Designing an antibody Fv against a Flavobacterium toxin

The target is a type II toxin-antitoxin system RelE/ParE family toxin from Flavobacterium.

Target sequence: MEIVIIWSEFANSQLKVIFKYYKIEASLQTAKKITSEISKEVTKLKFHTDLGQKEELLTSKPEKYRYLVKGNYKIIYTFDENNNTIRIVDIFDCRQNPEKLTQSK

Starting design, numbered sequentially along each chain: VH: EVQLVESGPALVKPTQTLTLTCSFSGFSLSTTGIGVSWIRQPPGKALEWLALIQYYGGLTYITYSSSLKTRLTISKDTSKSQVVLTMTNMDPVDTATYYCARTYYDETLGVSFIDLWGRGTLVTVSS VL: QPVLTQPPSASGTPGQRVTISCSGSSSDFEDYDVSWYQQVPGTAPKLLIYGNNYRASGVPDRFSGSKSATSASLAISGLQSEDEADYYCAASFPNFSGETVFGGGTKLTVL

Modelled complex:
Amino acid sequence: MEIVIIWSEFANSQLKVIFKYYKIEASLQTAKKITSEISKEVTKLKFHTDLGQKEELLTSKPEKYRYLVKGNYKIIYTFDENNNTIRIVDIFDCRQNPEKLTQSK
Amino acid sequence: EVQLVESGPALVKPTQTLTLTCSFSGFSLSTTGIGVSWIRQPPGKALEWLALIQYYGGLTYITYSSSLKTRLTISKDTSKSQVVLTMTNMDPVDTATYYCARTYYDETLGVSFIDLWGRGTLVTVSS
Amino acid sequence: QPVLTQPPSASGTPGQRVTISCSGSSSDFEDYDVSWYQQVPGTAPKLLIYGNNYRASGVPDRFSGSKSATSASLAISGLQSEDEADYYCAASFPNFSGETVFGGGTKLTVL
């Protein structure tokens, strides 16, 4: 069965924040490149939904969160086995205080 | 020739679930960057985007309209060249022409757009 | 995501140049790519412009698009009677999985 990817509203908003940051600090072309590379990192999950590392800061939540790393960003996701669906729940900037990861969602 | 054709009921009663099928030819949902969107248009009113199912990098991506996401489900059958949309809890305000359309992501330009539309199918929601 | 505002109507005479505007409501409209669609009454929409200013295949060069930080424009030069239609702008974030939003449409009358 084919794996389906759904991006949460929050993850999409974080991607837009990242886009705006690089557009202002570098260029439109750089912003498109960086956000595309983050989105493309998700394609590594097509054969191995457990490829990402466990997110230890979120283990108190009922969902099993994992992450991939691209540059300075963690791509936080969960896998719904019943629907064969990966949900991208956050794009977290690793340069921020780790407590911010546990305070939102 | 590239074509998309919508099919489904012309009349639906309030609270029922609408199921629409988009049958297409001349392209595949196994080509990276190719997707199918659903768009509706109430009589005499503006276009409203509903959902997208898109193939990219070996994976299928689904996006729903933020305002309607709890009522929508989109799926595909690549071997049948079909995309199916379901919309729950129909109401008279959902009366519209429903279009399926090919959506393309141009990776070189980094842009997404709708390049070919089906003819549409009118769905009336009435008791 | 932005709300797109278009004038409800526009008009011109044959041979004239007409511009149809599309204003974005949010500060991030600058980051969205705009496409334009023509809908002749009783028919499905047809793509005219994508990526702010690229013409779709088969679209005459008298159709052109442009975009600023807060608005987008469709210009039609050498106006012809068959250009009488509804015109919609649409915006999407430059991402292969983003949501698309439509403007309210502009009814163009050729006098």

All structures and changes in binding described here are computed predictions, and none has been checked by experiment.

1. Light-chain Tyr32 hydrogen-bonds to the target's Lys16, and light-chain Phe93 rests against Lys16 and Phe19. What do the replacements Y32Q and F93D do? Prediction: binding is about unchanged, so the starting design remains the working design. Gln32 makes no lasting contact, but Asp93 and light-chain Asp28 form salt bridges with Lys16. Charge pairing may make up for the lost rings.

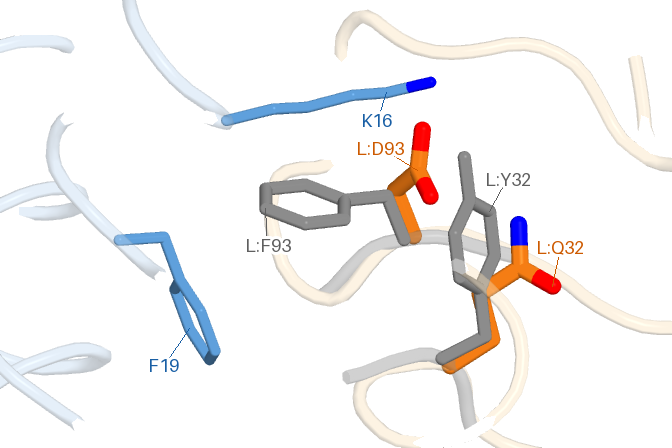
Light-chain F93D and Y32Q near the target's Lys16 and Phe19, with old side chains gray, new ones orange and target residues blue. Only one of the repeated predictions is pictured each time, with dashes for its possible hydrogen bonds; some don't hold up in repeat predictions, and the text doesn't count them.

2. Heavy-chain Tyr56 lies against the target's Lys40, and light-chain Phe93 against its Lys16 and Phe19. What follows from heavy-chain Y56F with light-chain F93L? Prediction: this is a far poorer predicted binder, and it is set aside. The complex cannot be modelled reliably, so there are no contacts to explain the drop.

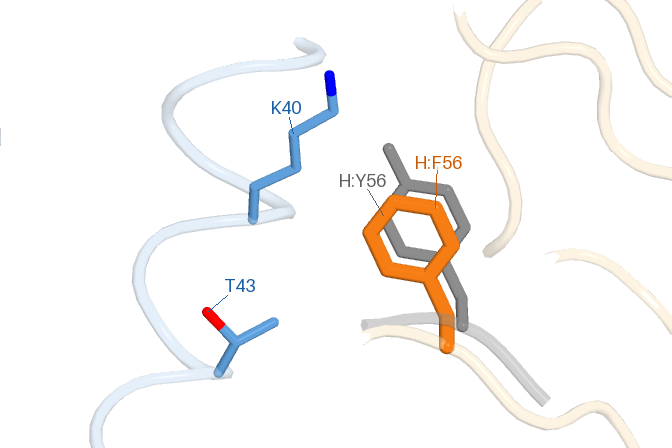
Heavy-chain Y56F with the target's Lys40 and Thr43.

3. Heavy-chain Tyr105 only grazes the target's Ser36. How does Y105K fare? Prediction: it makes little difference and is not kept. Lys105 finds no stable partner. Light-chain Asn95 gains contacts with the target's Lys32 and Ser36, while heavy-chain Tyr56 leaves Lys40. The old ring probably contributed little here.

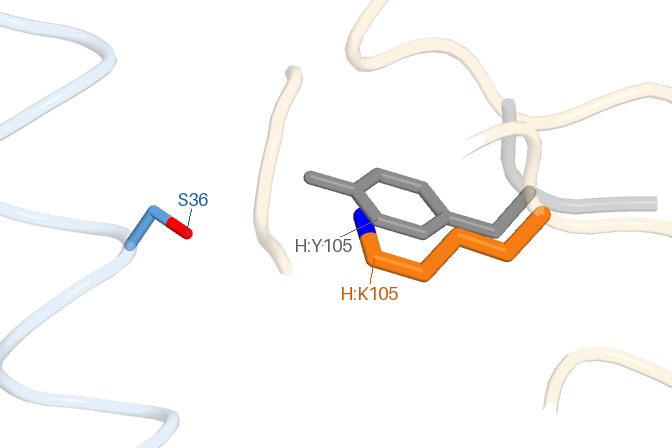
Heavy-chain Y105K beside the target's Ser36.

4. What if heavy-chain Y105V, at that same light touch on the target's Ser36, joins light-chain Y32G, at the hydrogen bond to Lys16? Prediction: the pair gives a poorer predicted binder and is dropped. Neither new residue holds the target, heavy-chain Glu107 loses its salt bridge to Lys40, and light-chain Phe93 slips off Phe19. Glycine may loosen its loop, though the two effects cannot be separated.

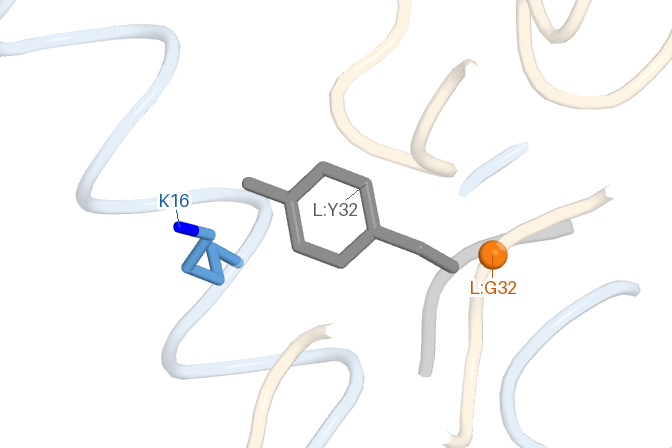
Light-chain Y32G beside the target's Lys16.

5. Heavy-chain Gly57 brushes the target's Thr43 and Lys46, while light-chain Gly98 has no regular contact. What comes of heavy-chain G57E with light-chain G98S? Prediction: a better predicted binder results and becomes the working design. Neither residue gains a contact, but light-chain Asn95 now hydrogen-bonds to the target's Ser39. Replacing flexible glycines may steady the loops, although neither replacement can be credited alone.

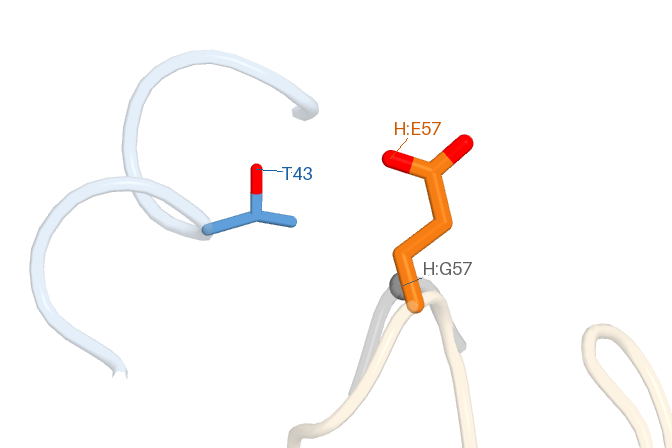
Heavy-chain G57E near the target's Thr43.

6. Heavy-chain Tyr56 still meets the target's Lys40, and light-chain Phe93 its Lys16 and Phe19. How does heavy-chain Y56F do with light-chain F93V? Prediction: the variant is a much poorer predicted binder and is discarded. Both positions lose hold of the target, and heavy-chain Leu59 and Thr60 lose contacts with its Ile3 and Val4. Valine may be too small to stand in for the ring, but Y56F could also contribute.

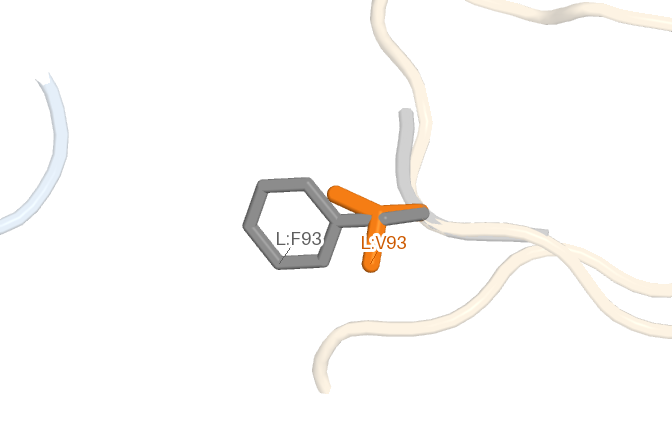
Light-chain F93V, with the earlier binder superimposed on the new pose.

7. Heavy-chain Gly58 just reaches the target's Glu2 and Lys46, and heavy-chain Tyr61 sits against Ile5. What happens with G58L and Y61L? Prediction: the working design stays, as this is a poorer predicted binder. Leu58 gains packing against the target's Lys46 and Phe47, and Leu61 keeps Ile5, but light-chain Asn95 loses its bond to Ser39. The added packing may not repay a strained loop or a lost ring.

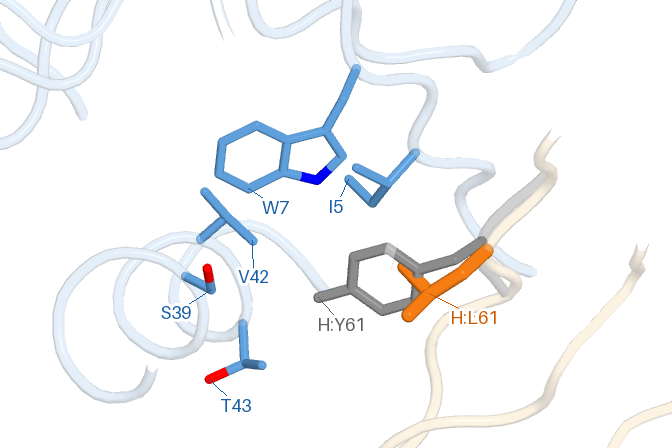
Heavy-chain Y61L among the target's Ile5, Trp7, Ser39, Val42 and Thr43.

8. Light-chain Tyr32 bonds to the target's Lys16, and light-chain Phe96 leans on Ser39. What is the effect of Y32R with F96V? Prediction: a far poorer predicted binder emerges and is not kept. Arg32 puts a positive charge close to Lys16, and Val96 has no consistent contact. Repulsion and lost packing could both play a part.

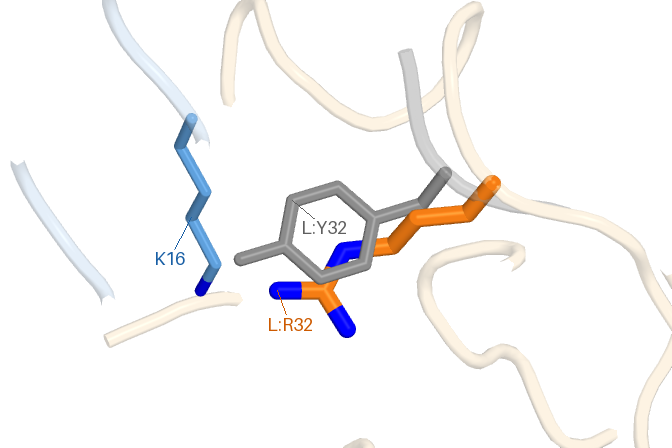
Light-chain Y32R beside the target's Lys16.

9. Heavy-chain Leu59 nestles among the target's Ile3, Ile5, Thr43 and Lys46, and light-chain Asn95 bonds to Ser39. Where do heavy-chain L59A and light-chain N95P lead? Prediction: the variant is about level with the working design, which stays. Ala59 only skims its neighbours, while Pro95 packs against the target's Leu15 and Thr35. A gain at one site may offset a loss at the other.

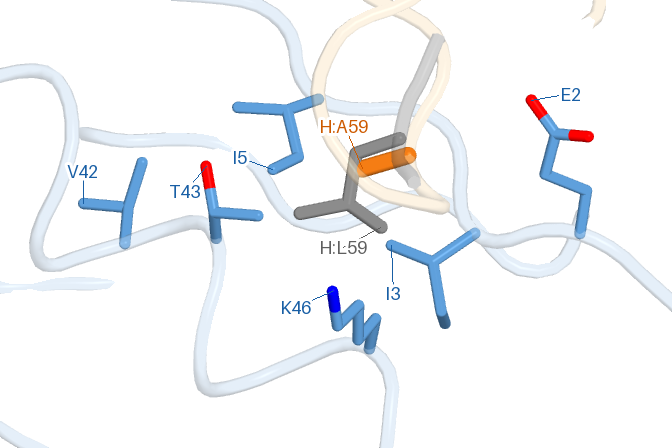
Heavy-chain L59A among the target's Glu2, Ile3, Ile5, Val42, Thr43 and Lys46.

10. Heavy-chain Thr60 hydrogen-bonds to the target's Glu2, touches Val4 and pairs its backbone with Ile3 and Ile5, while heavy-chain Tyr56 rests on Lys40. What do T60V and Y56F do? Prediction: binding barely moves, and neither is kept. Val60 preserves the backbone pairing and packs against Glu2 and Val4, and Phe56 stays on Lys40. Both hydroxyls seem dispensable, which points toward the light-chain Phe93 replacements as the trouble in steps 2 and 6.

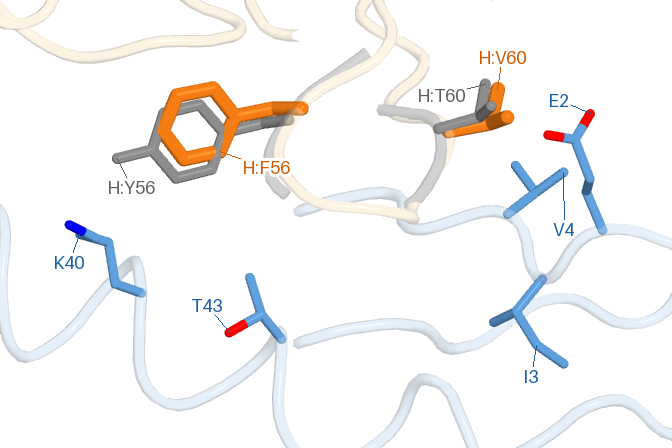
Heavy-chain T60V and Y56F with the target's Glu2, Ile3, Val4, Lys40 and Thr43.

11. Light-chain Phe96 lies against the target's Ser39. What does F96P do alone? Prediction: it makes a much poorer predicted binder and is rejected. Pro96 still touches Ser39, but heavy-chain Tyr56 loses the target's Lys40 and light-chain Asp31 its salt bridge to Lys20. The contacts do not fully explain so large a drop; proline may distort the loop as well as removing aromatic bulk.

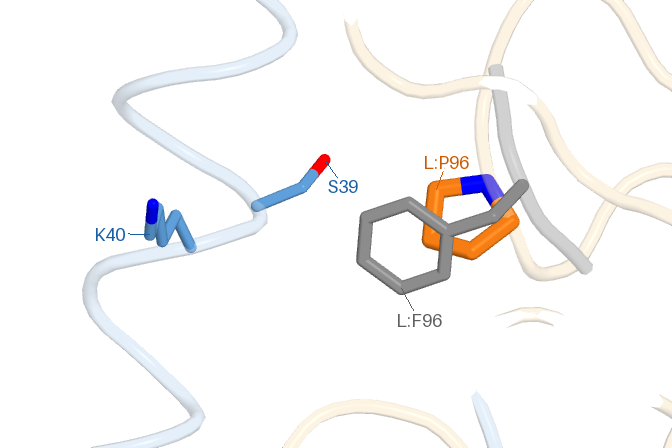
Light-chain F96P near the target's Ser39 and Lys40.

12. With heavy-chain Tyr56 on the target's Lys40 and light-chain Phe96 on its Ser39, how do Y56S and F96Y fare? Prediction: they leave binding much as it was and are not adopted. Neither new residue keeps a firm contact, while heavy-chain Ile62 gains one with the target's Ile6. Tyr56 seems inessential, and a ring at light-chain 96 may matter more for loop shape than for touching Ser39.

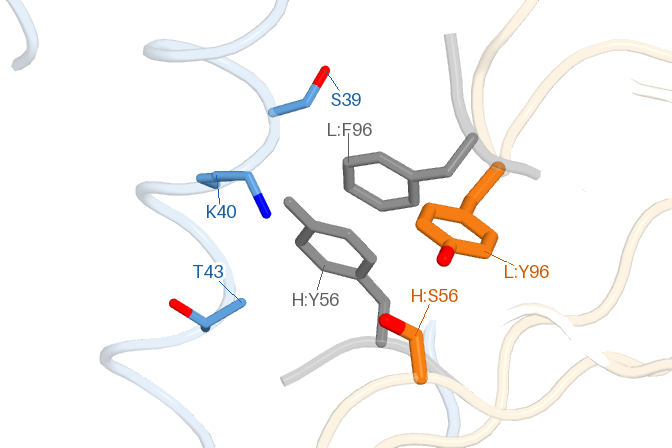
Heavy-chain Y56S and light-chain F96Y with the target's Ser39, Lys40 and Thr43.

13. Heavy-chain Leu59 contacts the target's Ile3, Ile5, Thr43 and Lys46, and heavy-chain Val111 grazes Lys32. What about L59I with V111L? Prediction: this pair is a far poorer predicted binder and is left behind. Ile59 loses Ile3, Leu111 makes no lasting contact, and light-chain Asn95 lets go of the target's Ser39. Since alanine was tolerated at 59 in step 9, lost packing seems insufficient as a reason; either new shape may fit its loop badly.

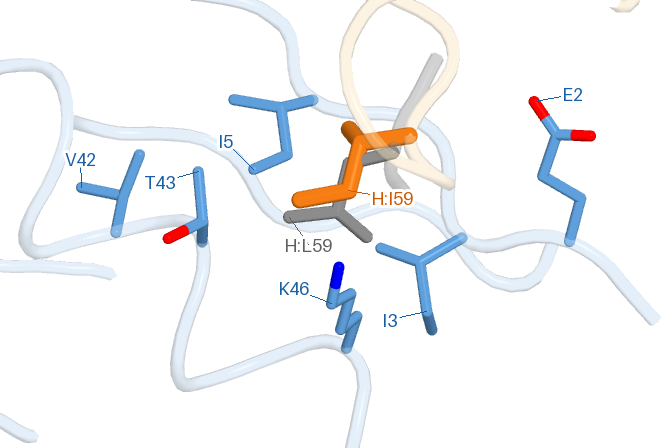
Heavy-chain L59I among the target's Glu2, Ile3, Ile5, Val42, Thr43 and Lys46.

14. Light-chain Tyr32 hydrogen-bonds to the target's Lys16. What does Y32R do by itself? Prediction: it yields a poorer predicted binder and is not kept. Arg32 again sits close to Lys16, probably exchanging a hydrogen bond for repulsion. The drop is smaller than in step 8, suggesting that light-chain F96V added to the loss there.

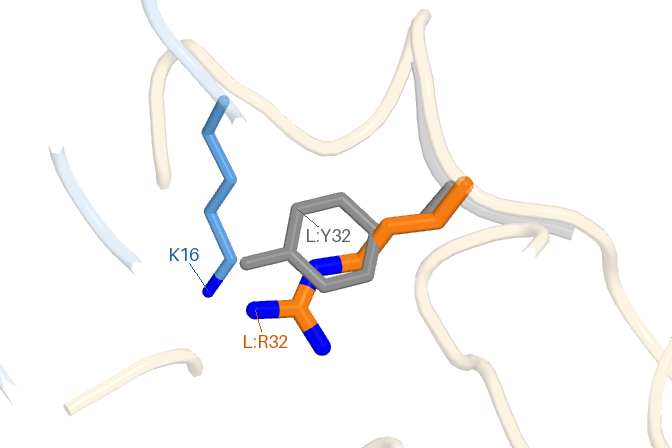
Light-chain Y32R with the target's Lys16.

15. Heavy-chain Gly110 makes only glancing contact with the target's Lys32. What does G110L do? Prediction: this is a better predicted binder, and it becomes the working design. Leu110 packs against Lys32 and Ser36 on a target helix, although light-chain Asp31 loses its salt bridge to Lys20. Leucine likely fills empty space along the nonpolar stem of Lys32.

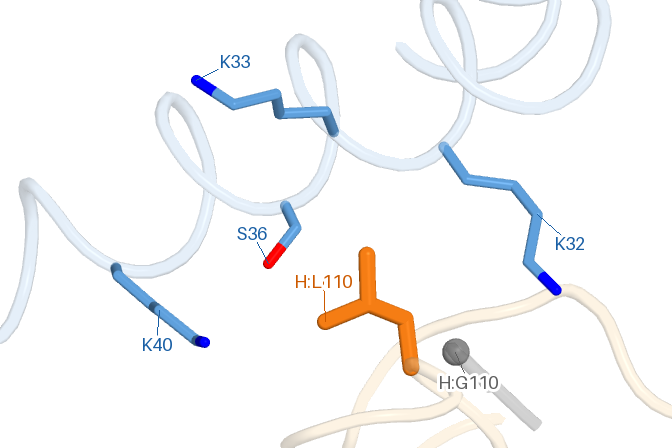
Heavy-chain G110L near the target's Lys32, Lys33, Ser36 and Lys40.

The best design carries heavy-chain G57E and G110L and light-chain G98S, and it is a far better predicted binder than the starting design.

Final sequence: VH: EVQLVESGPALVKPTQTLTLTCSFSGFSLSTTGIGVSWIRQPPGKALEWLALIQYYEGLTYITYSSSLKTRLTISKDTSKSQVVLTMTNMDPVDTATYYCARTYYDETLLVSFIDLWGRGTLVTVSS VL: QPVLTQPPSASGTPGQRVTISCSGSSSDFEDYDVSWYQQVPGTAPKLLIYGNNYRASGVPDRFSGSKSATSASLAISGLQSEDEADYYCAASFPNFSSETVFGGGTKLTVL

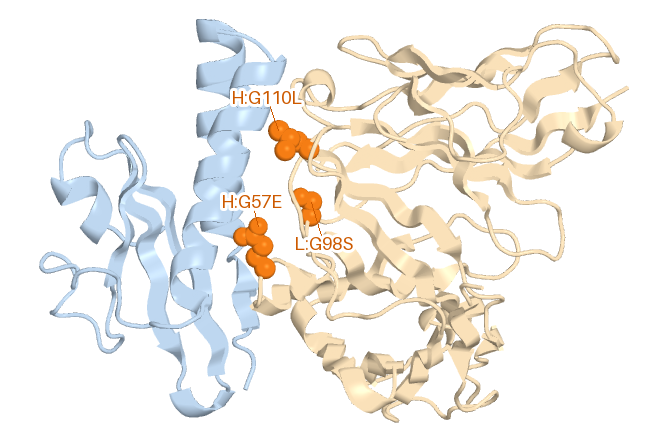
The whole final complex, with the target pale blue, the binder pale orange and the side chains that differ from the start as orange spheres.

Against this target, the predictions favor a binder that pairs with an exposed strand and complements lysine-rich helices. Heavy-chain Thr60 and Ile62 bond backbone to backbone with the target's Ile3 and Ile5, flanked by packing from heavy-chain Leu59 and Tyr61. Valine also appears to serve at position 60. Heavy-chain Lys69 and Lys76 pair with the target's Glu9 and Glu2.

On the helices, acidic side chains meet the lysines: light-chain Glu30 and Asp31 at the target's Lys23, light-chain Asp33 at Lys32, and heavy-chain Glu107 at Lys40. The predictions favor leucine over glycine at heavy-chain 110, and heavy-chain Glu57 together with light-chain Ser98. They also support keeping tyrosine at light-chain 32, an aromatic ring at light-chain 96, and phenylalanine at light-chain 93, where aspartate may substitute by pairing with the target's Lys16.

The clearest things to avoid are a positive charge at light-chain 32 and proline at light-chain 96. Leucine or valine at light-chain 93, valine at light-chain 96 and the heavy-chain pairs G58L with Y61L and L59I with V111L also look unfavorable, though that evidence comes only from combined replacements.